# Side-chain replacements in a nanobody against the HigA antitoxin

The target is a HigA family addiction module antitoxin from Enterobacterales.

Target sequence: MGEILTEEFLKPLNMSNDELAEAMGSCKQYIDDILCGLRRLTNEDARILAAIFGTDEDFWSNLQEMQVHREQQHK

Starting nanobody, numbered sequentially rather than by an antibody scheme: QWQLVESGGGLVQAGGSLRLSCTASGFTFRLITVGWYRQTAGNEREWVAFINSNGGTYYADSVEGRFTISRDNAKNTVYLQMNSLKPEDTAVYYCAAFDINLRRGTLRLYWGQGTPVTVSS

The predicted pose of the binder on its target:
Amino acid sequence: MGEILTEEFLKPLNMSNDELAEAMGSCKQYIDDILCGLRRLTNEDARILAAIFGTDEDFWSNLQEMQVHREQQHK
Amino acid sequence: QWQLVESGGGLVQAGGSLRLSCTASGFTFRLITVGWYRQTAGNEREWVAFINSNGGTYYADSVEGRFTISRDNAKNTVYLQMNSLKPEDTAVYYCAAFDINLRRGTLRLYWGQGTPVTVSS
Repeated sequence: MGEILTEEFLKPLNMSNDELAEAMGSCKQYIDDILCGLRRLTNEDARILAAIFGTDEDFWSNLQEMQVHREQQHK
Repeated sequence: QWQLVESGGGLVQAGGSLRLSCTASGFTFRLITVGWYRQTAGNEREWVAFINSNGGTYYADSVEGRFTISRDNAKNTVYLQMNSLKPEDTAVYYCAAFDINLRRGTLRLYWGQGTPVTVSS
């Protein structure tokens, strides 16, 4: 999830991690943890991202669940 | 030059209502996402509600069912109707705009100056 957020949204839109942290109502460490995969988005986080980037409401939640399925299949 | 101006804050008793306004200029208003955040001293700004360009609305769990966000594109204004107010809603409320500059490929976050809301018990 963090890779897509970085490569498909933050970089193309020239949005800093600090600006994303402000938009999420979070500290920078919270955002850095999400981007590196150490922290999962909450449902509220996914709503914020959907509103900011104009995605479907479920886009971020579905993406996050798809990645969990992949990791479980490798075990 | 862009500008975001909040109004409507004040002192209200618990259980009461307030309506906040945010008037935006220097944007293509119908194309921006506008939202409300709130902040108490020593804490990060907390997201409250968004309304996107298509009229879709999003709320934080703590305010859903009590707060309603709306927009009037003719007046370049977003409203936050706050009902059933609680002392925990006491904060400085900030208007925020998310503006995509397609020519530069940028998304930028803009803040108003804030309007204080105090809910007494």

Every structure and binding verdict here is a computed prediction, not a measurement.

## Leu109Ile

Leu109, in the binder's CDR3 loop, rests against target Glu22 and Ala23. I'd call Leu109Ile neutral for predicted binding, so the parent sequence, the best design so far, is unchanged. Isoleucine only grazes target Met15 and Glu19. Binder Leu107 loses a backbone hydrogen bond while binder Ile100 gains packing, changes that may cancel.

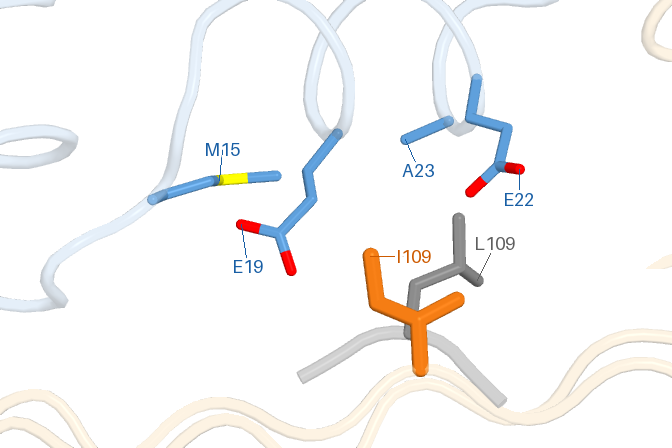
Leu109Ile, with the old side chain gray, the new one orange, and target Met15, Glu19, Glu22 and Ala23 blue. Throughout, dashed lines are the polar contacts of just the one model drawn; the text follows the consensus of the predictions, so the two can differ.

## Thr33Met and Thr106Phe

Thr33 in CDR1 hydrogen-bonds to the backbone of target Ala51, while Thr106 in CDR3 brushes target Leu13 and Asn14. The prediction for this pair: strongly affinity-reducing, so it is dropped. The mutant has no reliable modelled pose. Methionine lacks threonine's hydroxyl and may crowd Ala51, but either replacement could be responsible.

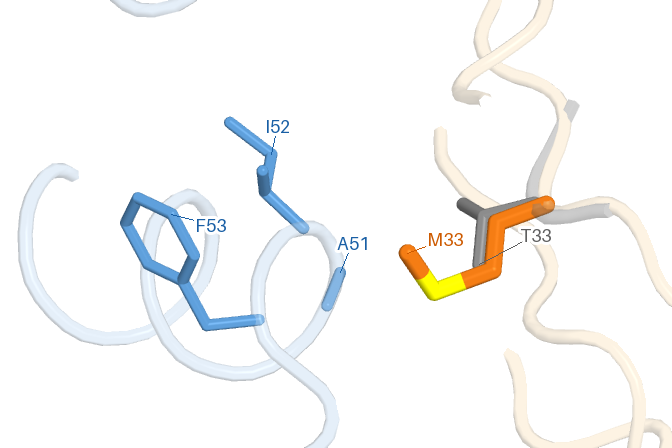
Thr33Met overlaid on the parent's pose, with target Ala51, Ile52 and Phe53.

## Ile100Lys

Ile100 in CDR3 has no lasting contact with the target. Predicted affinity after Ile100Lys stands above that of the parent sequence, and this mutant takes its place. Lysine just reaches target Leu13, and binder Asp61 gains packing against target Glu44. These contacts explain little, though a positive charge may suit this acidic target.

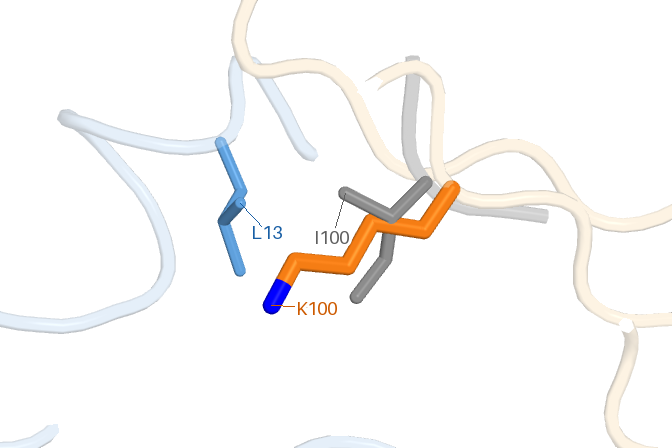
Ile100Lys beside target Leu13.

## Tyr58Arg

Tyr58 in CDR2 lies against target Ala51. Following Tyr58Arg, the binder is expected to bind far more weakly, so tyrosine stays. No dependable pose emerges. The likely cost is the aromatic ring, whose flat face can cover a small nonpolar side chain better than a flexible, charged one can.

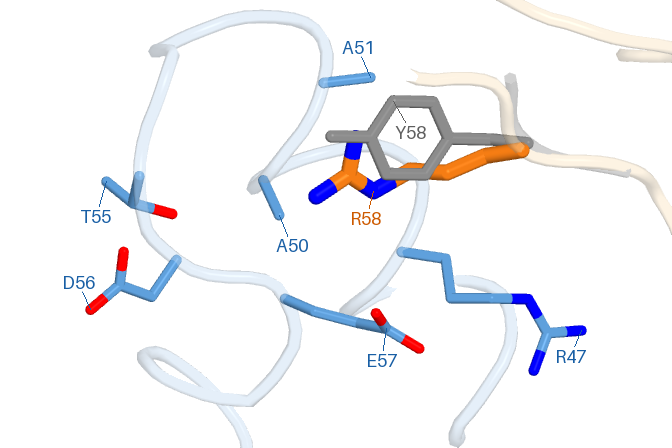
Tyr58Arg with target Arg47, Ala50, Ala51 and Glu57.

## Arg103Glu

Arg103 in CDR3 makes no persistent target contact. I'd call Arg103Glu neutral for modelled binding, and the parent sequence keeps arginine. Glutamate finds no partner either, which probably explains why even a charge reversal is tolerated here.

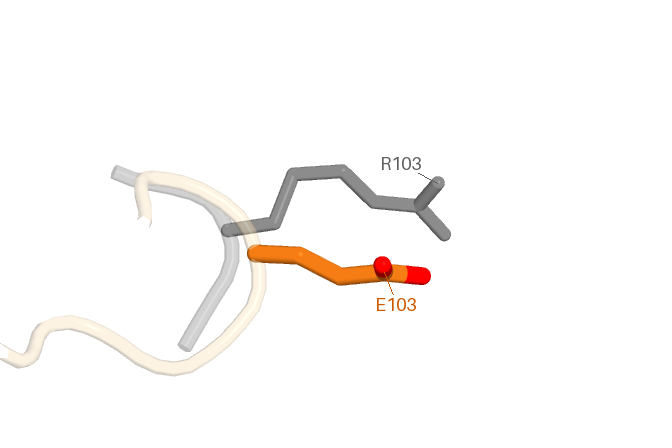
Arg103Glu, with no target residue near enough to draw.

## Tyr58Glu and Gly105Val

Binder Tyr58 covers target Ala51, and Gly105 in CDR3 skims target Pro12, Leu13 and Asn14. The computed verdict on the pair: affinity-reducing, and neither is kept. The mutant cannot be placed on the target with confidence. Losing the ring may hurt, as may restricting a flexible glycine position, but the two effects are not separated.

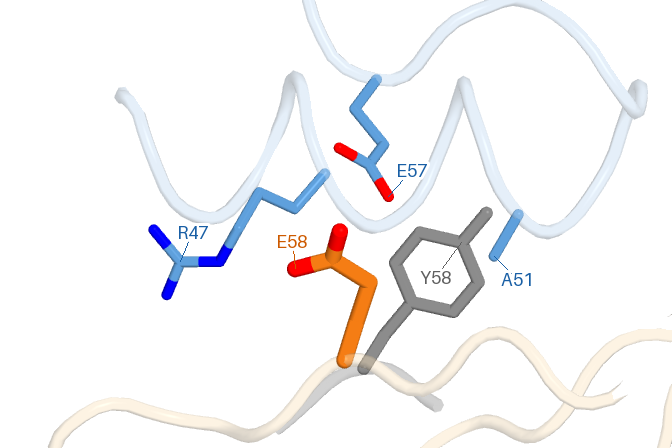
Tyr58Glu with target Arg47, Ala51 and Glu57.

## Phe98Met

Phe98 in CDR3 spans target Ala23 and Ile52. Predicted affinity after Phe98Met stands level with that of the parent sequence, which is retained. Methionine keeps only the Ile52 contact. Binder Phe50 and Asp61 lose some packing, while binder Thr106 and Arg108 gain some, possibly in compensation.

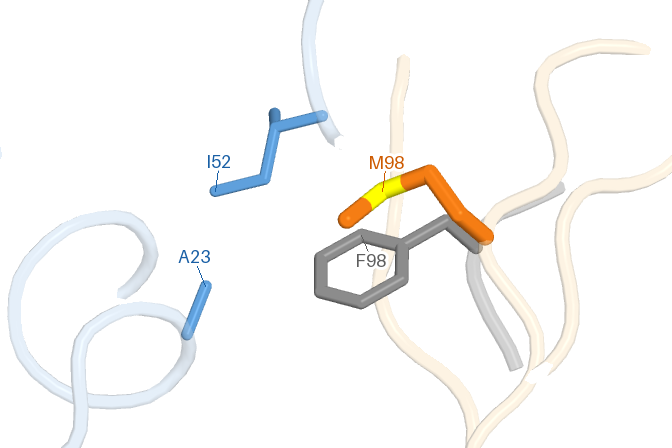
Phe98Met with target Ala23 and Ile52.

## Gly56Arg and Leu109Gln

Gly56 in CDR2 has no regular target partner, while binder Leu109 leans on target Glu22 and Ala23. Following both replacements, the binder is predicted to bind more strongly and becomes the parent sequence. Arg56 forms a salt bridge with target Glu57. Gln109 nestles against target Glu19 and hydrogen-bonds to its backbone, which leucine's side chain cannot do. Either new interaction could supply the gain.

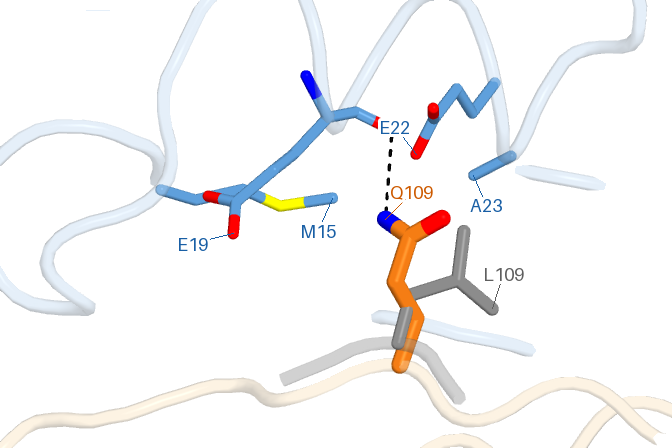
Leu109Gln with target Met15, Glu19, Glu22 and Ala23.

## Arg56Ile and Phe98Ile

Binder Arg56 pairs with target Glu57, and binder Phe98 contacts target Ala23 and Ile52. I'd call this pair a heavy loser for predicted binding, and it is discarded. There is no trustworthy pose to inspect. Isoleucine cannot form the salt bridge and may fit the phenylalanine site poorly, so both replacements are suspects.

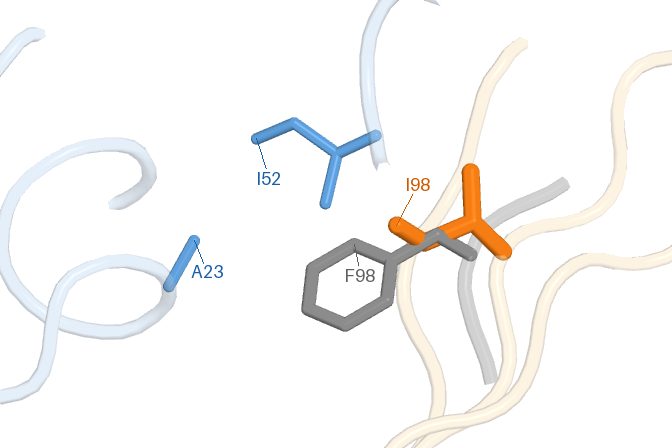
Phe98Ile overlaid on the parent's pose, with target Ala23 and Ile52.

## Lys100Phe and Gln109Leu

In the current parent sequence, Lys100 lies along target Leu13 and hydrogen-bonds to the backbone of target Phe53, while Gln109 bonds to that of target Glu19. The prediction for replacing both: sharply affinity-reducing, so both stay.

Phe100 still meets Leu13, and Leu109 returns to target Glu22 and Ala23. Losing both hydrogen bonds plausibly outweighs gains elsewhere, including a salt bridge from binder Arg56 to target Asp56.

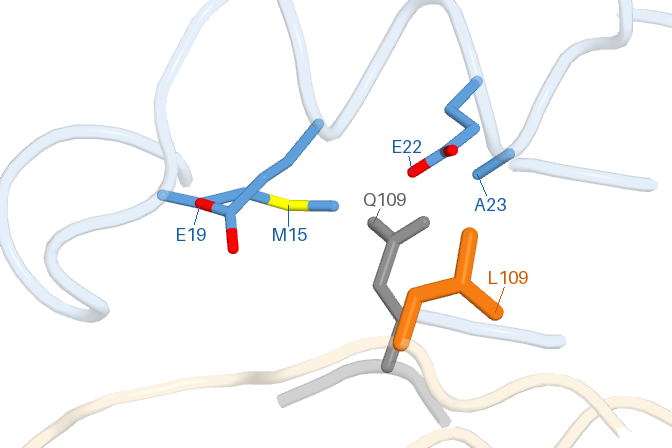
Gln109Leu with target Met15, Glu19, Glu22 and Ala23.

## Leu102Ile and Gln109Leu

Leu102 in CDR3 lightly touches target Leu13, and binder Gln109 holds the backbone of target Glu19. Modelled affinity after these replacements falls below that of the parent sequence, which stands. Ile102 makes no stable contact, Leu109 shifts to target Glu22 and Ala23, and binder Thr33 loses packing against target Ala51. Glutamine's missing hydrogen bond is a plausible cause, though not an isolated one.

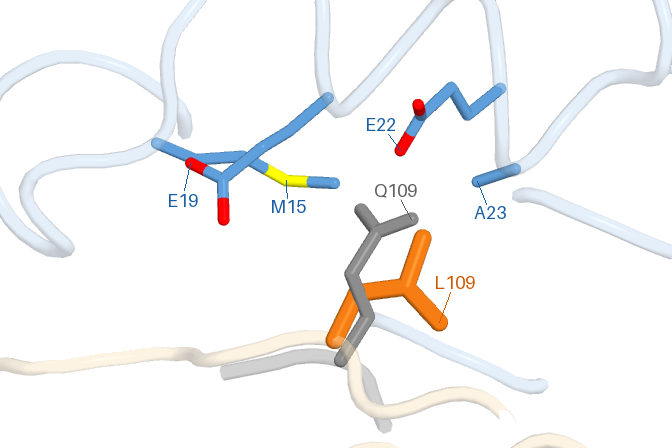
Gln109Leu near target Met15, Glu19, Glu22 and Ala23.

## Tyr58Glu

Binder Tyr58 now sits against both Arg47 and Ala51 of the target. Following Tyr58Glu alone, binding is predicted to be much weaker, and the mutant is set aside. Its pose is uncertain. Since arginine also fares badly here, loss of the ring is a better explanation than the sign of the charge.

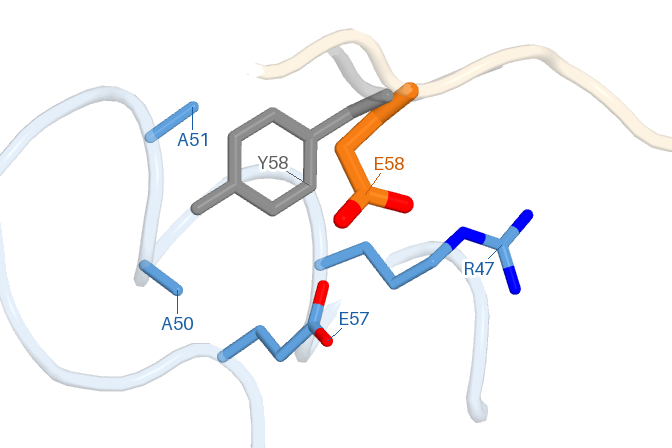
Tyr58Glu with target Arg47, Ala50, Ala51 and Glu57.

## Lys100Leu

Binder Lys100 touches target Leu13 and bonds to the backbone of target Phe53. I'd call Lys100Leu a loser for predicted binding, so lysine remains. Leucine packs against both residues without that bond, and binder Leu107 loses its backbone bond to Leu13. With isoleucine also ranking below lysine, the charged, hydrogen-bonding tip seems to offer something that hydrophobic bulk does not.

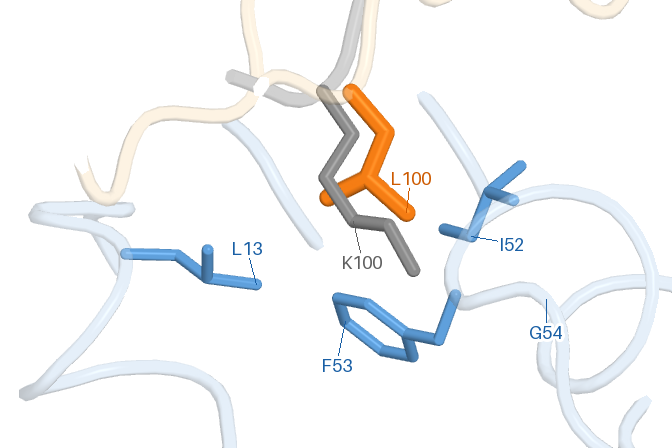
Lys100Leu with target Leu13, Ile52, Phe53 and Gly54.

## Leu31Arg and Asn52Asp

Leu31 in CDR1 has no consistent target contact, and Asn52 in CDR2 only grazes target Ala51. The computed verdict on this pair: affinity-enhancing, and both enter the parent sequence. Neither new side chain steadily engages the target, so the contacts do not explain the gain.

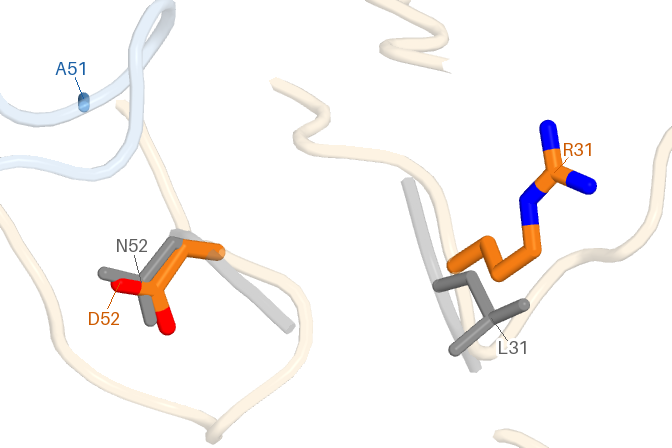
Asn52Asp and Leu31Arg with target Ala51.

## Thr57Ile and Gln109Leu

Thr57 in CDR2 lacks a firm target contact, while binder Gln109 bonds to target Glu19. Expected affinity after these replacements stands below that of the parent sequence, so neither carries forward. Ile57 finds no partner, and Leu109 again moves to target Glu22 and Ala23. Binder Arg56 loses its salt bridge and binder Lys100 some packing, which may add to the cost of removing glutamine.

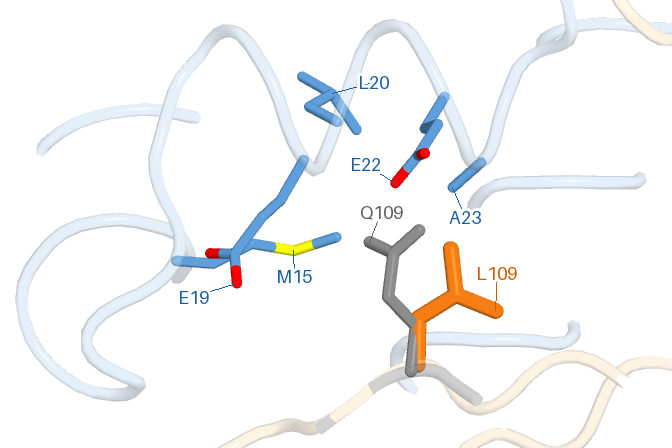
Gln109Leu with target Met15, Glu19, Leu20, Glu22 and Ala23.

## Phe50Trp and Lys100Ile

Phe50 in CDR2 covers target Ile48, Ala51 and Ile52, and binder Lys100 engages target Leu13 and Phe53. Following these replacements, the binder is predicted to bind far more weakly, and the parent sequence is kept. No convincing pose results. Tryptophan may be too large for this patch, but isoleucine already ranks below lysine at position 100, so the blame cannot be apportioned.

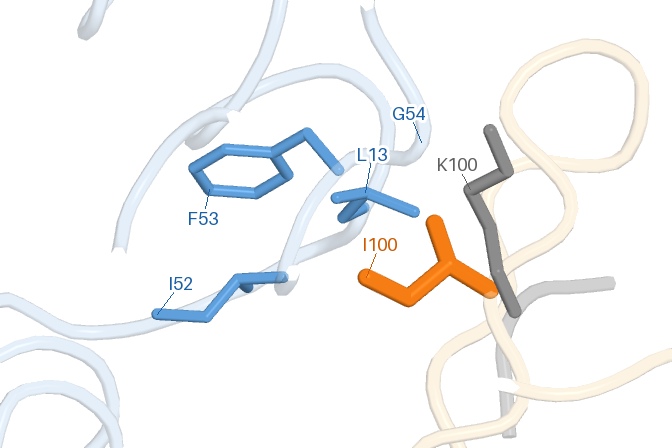
Lys100Ile with target Leu13, Ile52, Phe53 and Gly54.

## Leu107Tyr

Leu107 in CDR3 sits among target Leu13, Met15 and Phe53, sharing a backbone hydrogen bond with Leu13. I'd call Leu107Tyr neutral for predicted binding, and leucine stays. Tyrosine contacts target Leu13, Met15 and Glu19. Binder Lys100 and Gln109 lose their bonds to the target backbone, perhaps offset by Gln109 bonding to target Glu22 and binder Leu102 settling against Leu13.

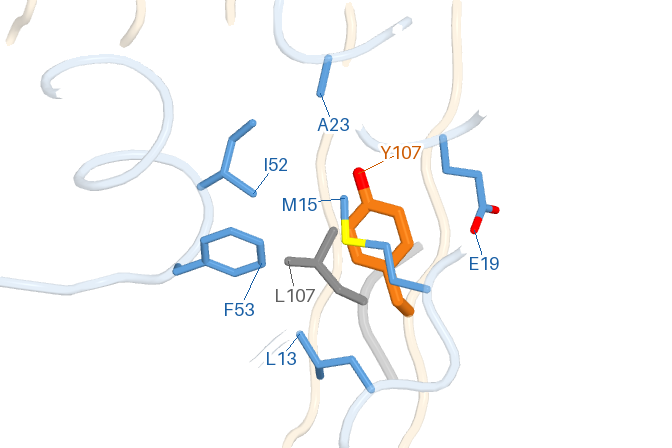
Leu107Tyr with target Leu13, Met15, Glu19 and Phe53.

## What the target wants from a binder

The best design overall carries Leu31Arg, Asn52Asp, Gly56Arg, Ile100Lys and Leu109Gln. It is predicted to bind far better than the starting nanobody, with moderate confidence in the modelled interface.

Final sequence: QWQLVESGGGLVQAGGSLRLSCTASGFTFRRITVGWYRQTAGNEREWVAFIDSNGRTYYADSVEGRFTISRDNAKNTVYLQMNSLKPEDTAVYYCAAFDKNLRRGTLRQYWGQGTPVTVSS

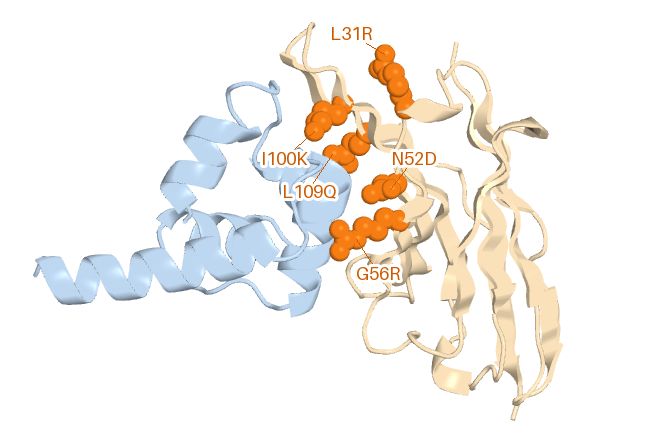
The final complex, with the target pale blue, the binder pale orange and the replaced side chains as orange spheres.

The predictions favor an aromatic core. Binder Trp47, Phe50, Tyr58 and Phe98 cover the target helix bearing Arg47, Ile48, Ala51 and Ile52, while binder Tyr37 and Trp111 meet target Ala23 and Glu22, respectively. Hydrophobic packing at binder positions 98 and 107 has some latitude, tolerating methionine and tyrosine, respectively.

Around that core, they favor polar binder side chains that reach the target's backbone: Thr33 to Ala51, Lys100 to Phe53 and Gln109 to Glu19. Binder Arg56 adds a salt bridge to target Glu57. Of these, only lysine is supported by single replacements. The others, like binder Arg31 and Asp52, are judged in pairs.

The predictions argue most directly against a charged residue in place of binder Tyr58 and a purely hydrophobic one at position 100. More tentatively, they disfavor giving up the polar side chains at binder positions 33, 56 and 109 for hydrophobic ones.